# Mutating a Minibinder Against a Response Regulator Receiver Protein

The starting design was an 84-residue minibinder that lay with its third and fourth helices against a response regulator receiver protein from Methanohalobium. Every structure and effect described here was computed rather than measured.

Target sequence: MFKSAYCSGCVMHNILVIEDNKLNRQLMNDFIELIDSDSYNIINVENGLEALKKVDYYKLDLILLDIQLPLIDGLELLSKFKEKPNVKNTPIIAVTAYAMEGDREKFLNAGCDEYLPKPLDVDDFEDKIKKFLD

Starting binder sequence: QSLLDFIERLFDIAKKYKFDKKVIDKLKEFRQMVEENKNRETKIKLFFELYFYFREEIKEQGEDSRAAMKDLLKVFQEVQQEFQ

The two are predicted to dock like this:
């Protein structure tokens, strides 16, 4: 059974944010709220196990996945999402620090729908979020 | 070092969007605390206190709040990377 947040007079989009660092998680929330404070319900998790539980509880419209998670490889978590019927088609944006040439292709080949390099750019972030939710 | 640069950039944002004098006075107070403290843990704490303080003041700027928040987020991330 899926839950969707409902606001007065509009349909809210459920965004799952997977980020272990509290301050980085708050920054992600601030970026999302900057786009539109009323349209998004943000579900925050700090690790892969919590993420796997939340995806069964909510109908998610978008997943923001920080690849640099402790304990579980973000690419491994991505693979587990693709095995779950309720989220296998949910758009996933990989958030990661700059890395070696080809990292964008690596994440896309692993099943991510988009890529956001750190440090996050406000306009790029907005464009990519709206691409999947508007 | 990085924290003083962050404060100076917050002064620039406050001037650009014409923040209330109370905000300017509060930033001066933070700058003094940073100049008086050499402890790294204290500086990291002040860095985050500054961010959350300024973020809340931005929400009260009305029509300029979105632009000011964009400026704050850019500066904070740049400084955060140097701080870590």

On binder helix 3, F48, Y51 and F52 rested on target L23, L27 and Q26, respectively, while Y51 and R55 made polar contacts with target D30. On helix 4, binder R66 and M69 met target L34, L73 met F31, and F76 met L27. Binder Q77 and Q81 reached the target loop around P119, Q80 hydrogen-bonded to N24, and R66 and K70 formed salt bridges with E126 and D123.

Each mutant was built from, and compared with, the best design so far, called the template.

## F52->V and L73->K

With F52->V and L73->K, the binder was predicted to bind far worse. Binder F52 had packed against target Q26 and L73 against F31, but the mutant could not be placed reliably. A charge beside an aromatic ring may have been costly, although the smaller valine could also have contributed.

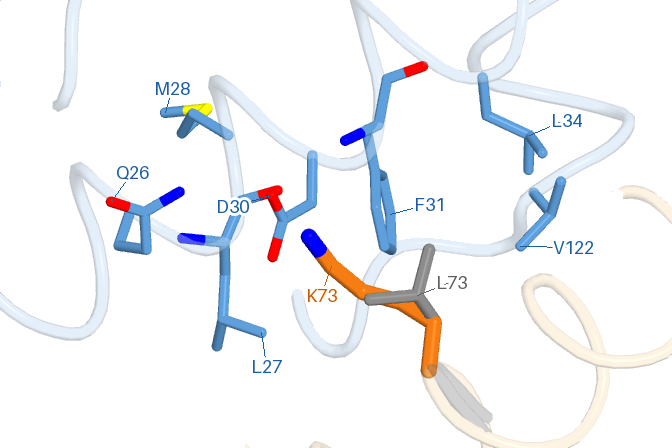
L73->K, laid onto the earlier design's pose, is shown near target L27, D30 and F31, with the old side chain gray, the new one orange and target residues blue. Dashes in these pictures mark polar contacts in a single prediction; some don't hold up in repeat predictions, and the text doesn't count them.

## R55->K and Q77->L

Predicted affinity was maintained after R55->K and Q77->L, and the template stayed. Lysine preserved the salt bridge to target D30. Leucine kept contact with target F31 but gave up glutamine's packing on P119 and L120 and its backbone hydrogen bond. Binder R66 gained a hydrogen bond while Q80 lost one, so the changes may have balanced.

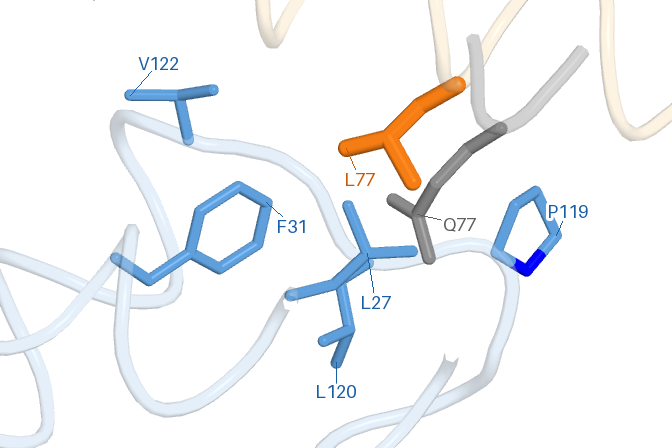
Q77->L is shown with target F31, P119 and L120.

## R66->Y and Q80->M

The interface after R66->Y and Q80->M was modelled as more stable, and this mutant became the template. Tyrosine still packed on target L34, though without arginine's backbone hydrogen bond or its salt bridge to E126. Methionine exchanged a hydrogen bond to target N24 for packing on L23 and N24. Added nonpolar contact plausibly outweighed the lost polar bonds, but neither mutation was tested alone.

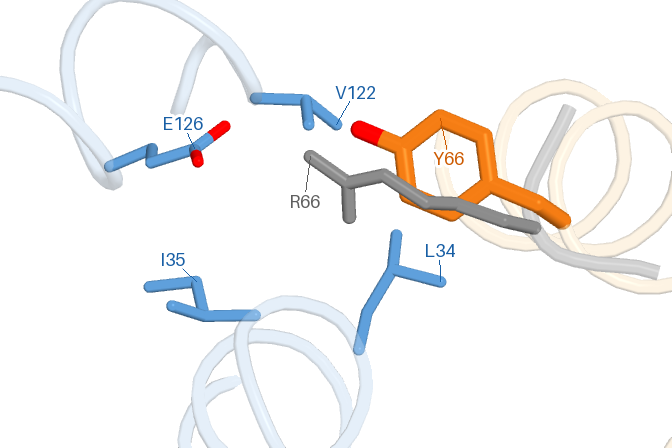
R66->Y is shown with target L34, I35 and E126.

## F52->L and R55->L

Carrying F52->L and R55->L, the binder was essentially unchanged in predicted binding, and neither mutation was kept. Binder L52 packed on target Q26 as phenylalanine had, and L55 lay against D30 in place of the salt bridge. That charge pair was apparently dispensable in this setting.

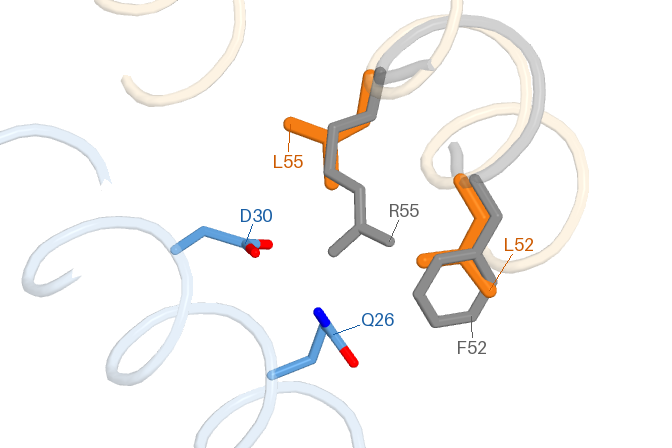
R55->L and F52->L are shown with target Q26 and D30.

## F48->H and Y51->F

With F48->H and Y51->F, the target was expected to be held more weakly. Histidine retained contact with target L23 but not K22. Phenylalanine, lacking tyrosine's hydroxyl, lost the hydrogen bond to target D30 and only grazed that residue. The missing bond was a reasonable explanation, as was a more polar ring against L23.

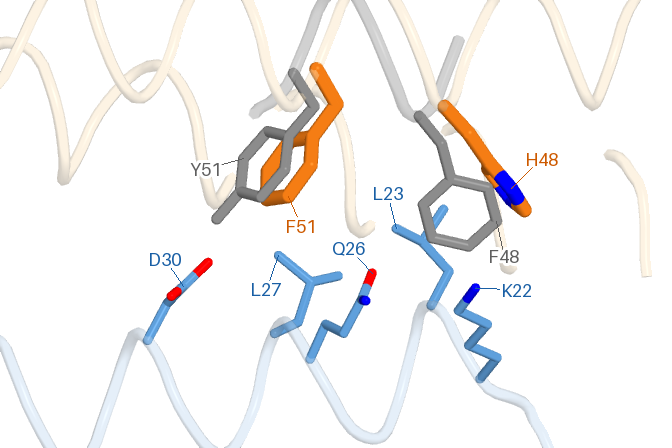
F48->H and Y51->F are shown with target K22, L23 and D30.

## R55->I and Q81->R

The R55->I and Q81->R mutant was predicted to bind less tightly than the template. Isoleucine gave up the salt bridge and, unlike the earlier leucine, scarcely reached target D30. Binder Q81 had brushed target P119, whereas arginine found no lasting partner. Both positions lost contact, so either could have been responsible.

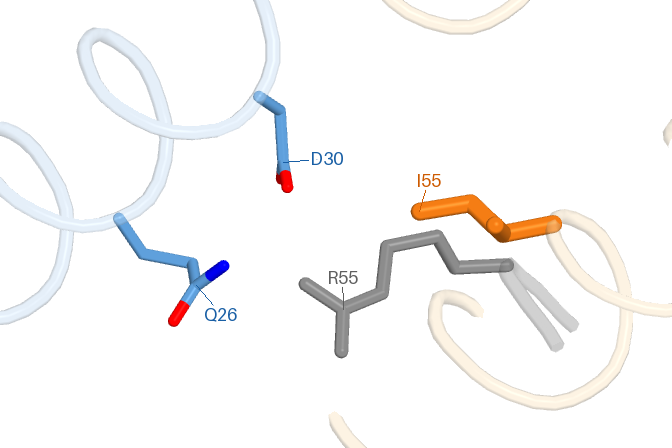
R55->I is shown with target Q26 and D30.

## K59->L and Q77->Y

As for K59->L and Q77->Y, the binder ended up with far worse predicted binding and no dependable pose. Binder K59 had made no persistent target contact, while Q77 had touched L27, F31, P119 and L120 and hydrogen-bonded to the L120 backbone. Tyrosine may have fitted this site poorly, though an indirect effect of L59 could not be excluded.

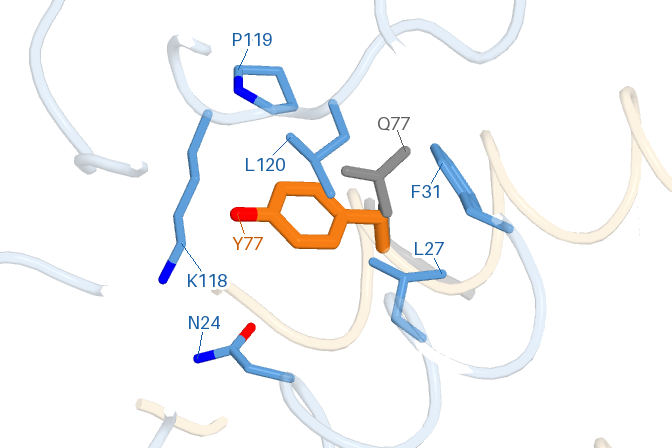
Q77->Y is shown with target L27, F31, P119 and L120.

## Y51->A and L73->A

Computed affinity worsened greatly with Y51->A and L73->A, and the binder's position became uncertain. Binder Y51 had hydrogen-bonded to target D30, and L73 had packed on D30 and F31. Cutting both back to methyl groups probably removed too much from the middle of the interface.

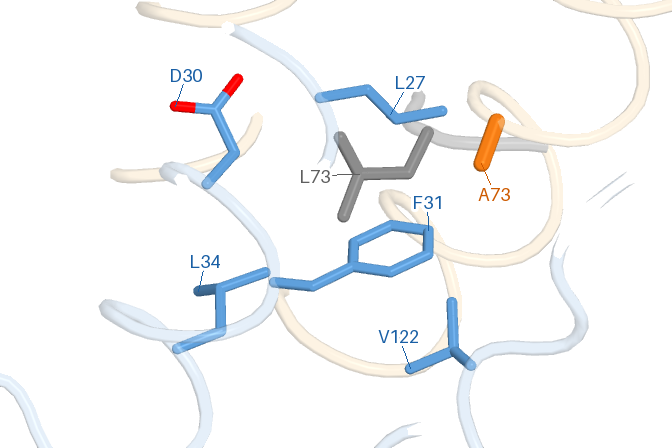
L73->A is shown with target L27, D30 and F31.

## K70->R and Q84->E

The modelled interface after K70->R and Q84->E was about as stable as before. Arginine kept lysine's packing on target V122 and added a salt bridge to D123. At the binder's end, glutamate turned a glancing contact with target N24 into a hydrogen bond. Such bonds may gain little when they compete with water, and the template was retained.

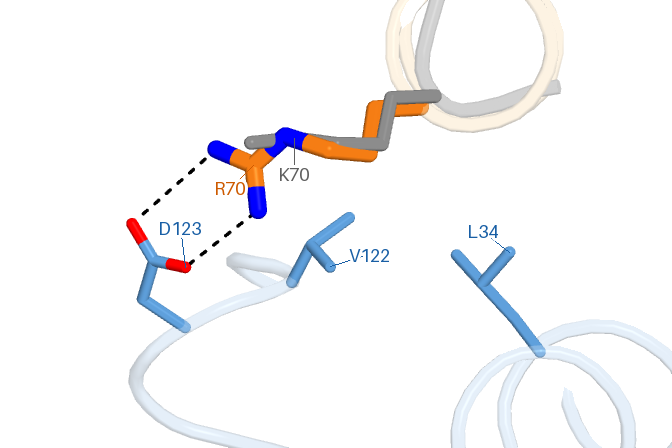
K70->R is shown with target V122 and D123.

## L73->G

Carrying L73->G alone, the binder was impaired in predicted binding. Leucine had packed on target D30 and F31, whereas glycine made only faint contact with L27 and F31. New contacts from binder R55 and Y66 did not compensate. Leucine probably supplied both useful bulk and helix stability. The loss was smaller than with the two alanines, hinting that Y51->A had contributed there.

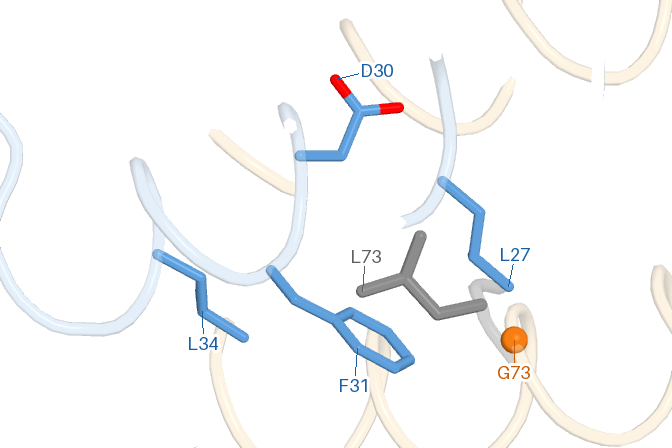
L73->G is shown with target L27, D30 and F31.

## K59->N and M80->F

Adopting K59->N and M80->F was expected to loosen the hold on the target. Binder position 59 had no stable target contact before or after. Phenylalanine at 80 packed on target L23 but lost N24, suggesting that flexible methionine followed this surface better. Asparagine, a poor helix former, may also have contributed.

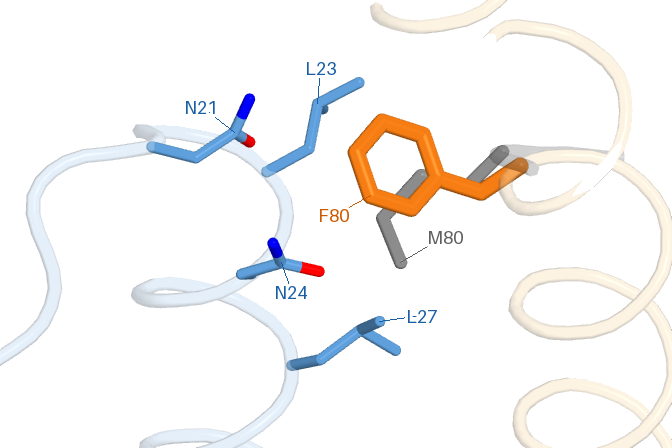
M80->F is shown with target L23 and N24.

## F48->V and Y66->F

The F48->V and Y66->F mutant was predicted to bind about as tightly as the template and was not adopted. Valine kept contact with target L23 while losing K22, and phenylalanine packed on L34 as tyrosine had. Neither the large ring at binder position 48 nor the hydroxyl at 66 seemed essential here.

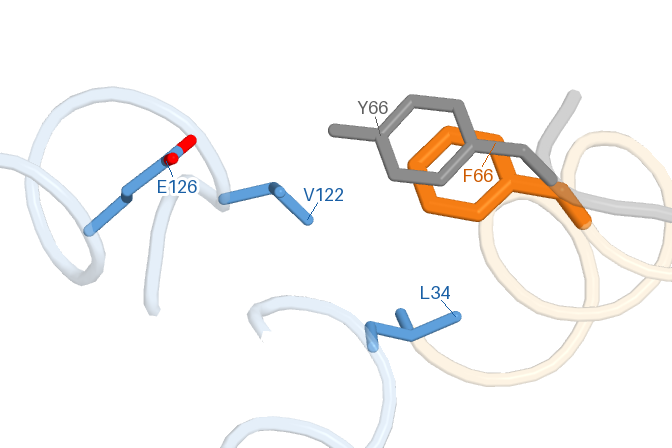
Y66->F is shown with target L34, V122 and E126.

## K70->R

With K70->R alone, predicted binding ended up about as good as before, and the template kept its lysine. Arginine again held the contact with target V122 and added a salt bridge to D123. The two positive side chains appeared interchangeable in this pose.

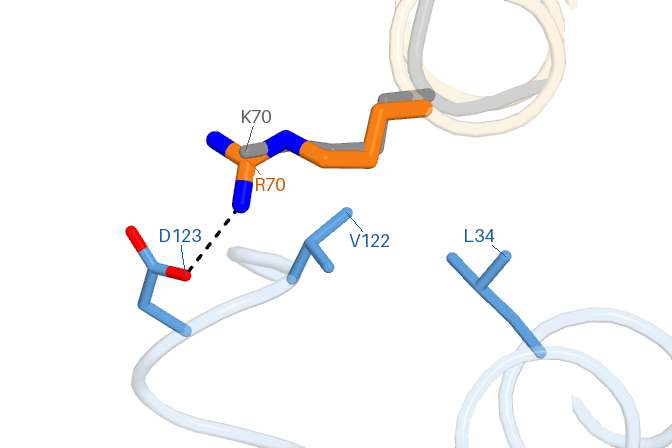
K70->R is shown with target V122 and D123.

## R55->Y and Q84->L

Predicted affinity worsened with R55->Y and Q84->L. Tyrosine replaced the salt bridge to target D30 with packing, and leucine reached L23, where glutamine had only skimmed N21 and N24. Since leucine at binder position 55 had also lacked the bridge without a net loss, the contacts did not readily explain the decline.

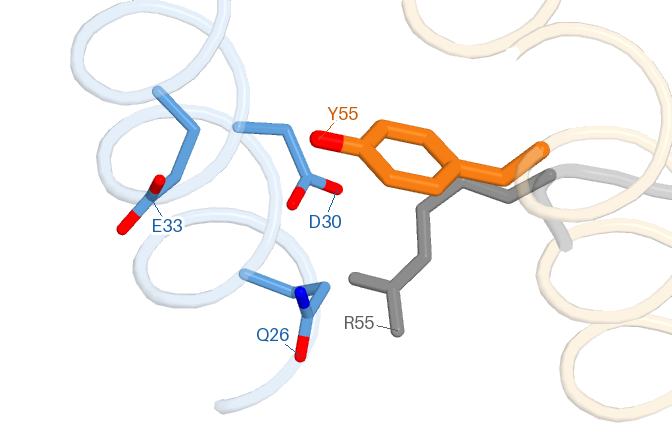
R55->Y is shown with target Q26, D30 and E33.

## Q77->F

The interface after Q77->F was modelled as far more stable, and this mutant became the template. Phenylalanine gave up contact with target F31 and P119 and the hydrogen bond to L120, instead packing among L27, M28, L120, V122 and F125. The binder shifted, bringing its Y51 and L73 onto target L27 and its K70 into a salt bridge with E126.

Filling this hydrophobic pocket probably drove the gain. The earlier leucine had not reached most of these residues, and tyrosine would have brought a polar hydroxyl among them, although both had been tested alongside other mutations.

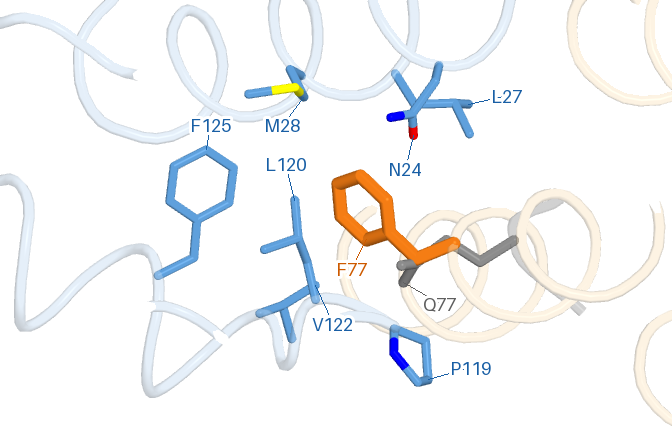
Q77->F is shown with target L27, M28, L120, V122 and F125.

## K70->H

Carrying K70->H, the binder was severely impaired in predicted binding and had no well-defined placement. Binder K70 had packed on target V122 and bridged to both D123 and E126. Histidine is shorter and mostly uncharged at neutral pH, so it probably could not serve this acidic pair.

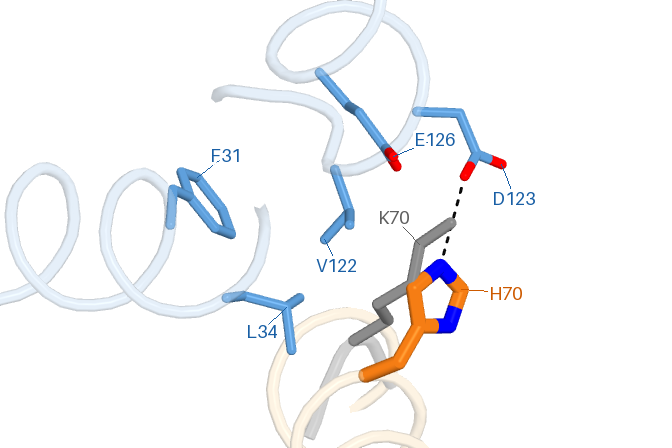
K70->H is shown with target V122, D123 and E126.

## K70->R and K74->S

With K70->R and K74->S, the target was expected to be held more tightly, and both mutations entered the template. Arginine kept both salt bridges but no longer packed on target V122, which binder position 74 only brushed before and after. Binder Y66 lost a hydrogen bond to target E126. These contacts did not account for the gain. K70->R had been neutral in the earlier pose, so the cause could have been the serine, arginine in the shifted pose, or both.

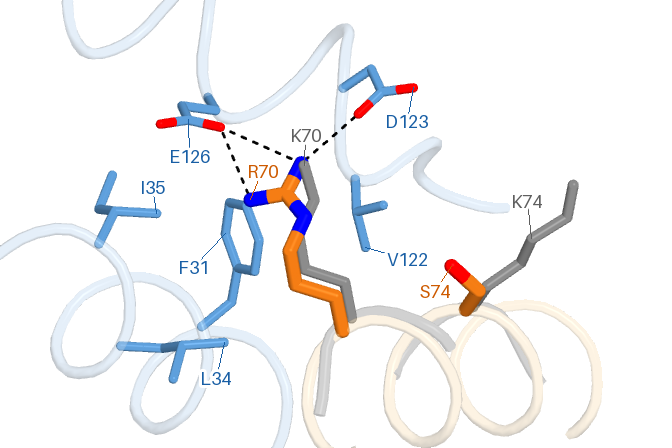
K70->R and K74->S are shown with target V122, D123 and E126.

## F52->Y and R70->D

The F52->Y and R70->D mutant was predicted to bind far less tightly than the template, and no trustworthy pose emerged. Binder F52 had packed on target Q26, and R70 had paired with D123 and E126. Aspartate would be expected to repel both acids, although the added hydroxyl at 52 was not tested separately.

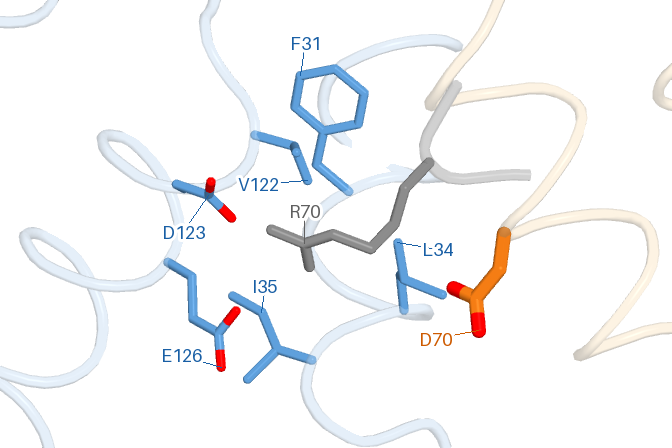
R70->D is shown with target D123 and E126.

## The resulting design

The best design carried R66->Y, K70->R, K74->S, Q77->F and Q80->M. It was predicted to bind far better than the starting design, with a confidently modelled interface.

Final binder sequence: QSLLDFIERLFDIAKKYKFDKKVIDKLKEFRQMVEENKNRETKIKLFFELYFYFREEIKEQGEDSYAAMRDLLSVFFEVMQEFQ

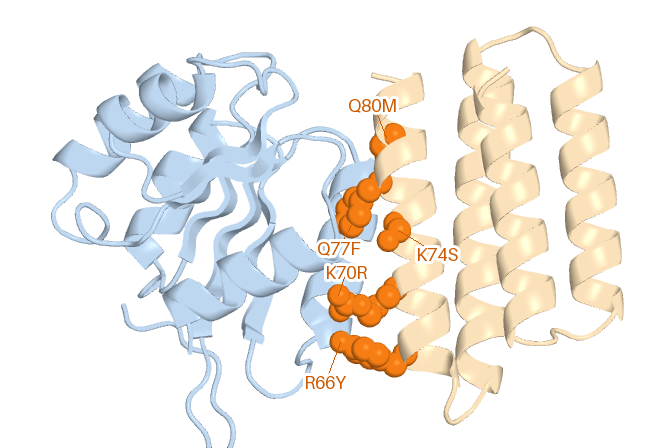
The final complex is shown with the target pale blue, the binder pale orange and the side chains that differ from the start as orange spheres.

## What the target wanted from a binder

The predictions favored a hydrophobic center with polar partners around it. The clearest gain came from phenylalanine at binder position 77, among target L27, M28, L120, V122 and F125. Beside it, they favored leucine at 73 against L27 and F31, and a long, positive side chain at 70 facing D123 and E126.

With less certainty, because the mutations came in pairs, they favored tyrosine at binder position 51 to bond with target D30, an aromatic ring at 66 on L34, methionine at 80 over L23 and N24, and serine at 74 alongside R70. Positions 48, 52 and 55 were more permissive, accepting valine, leucine, and lysine or leucine, respectively.

The predictions argued against glycine at 73 and histidine at 70. Paired mutations also cast doubt on alanine or lysine at 73, aspartate at 70, tyrosine at 77 and removal of the hydroxyl at 51.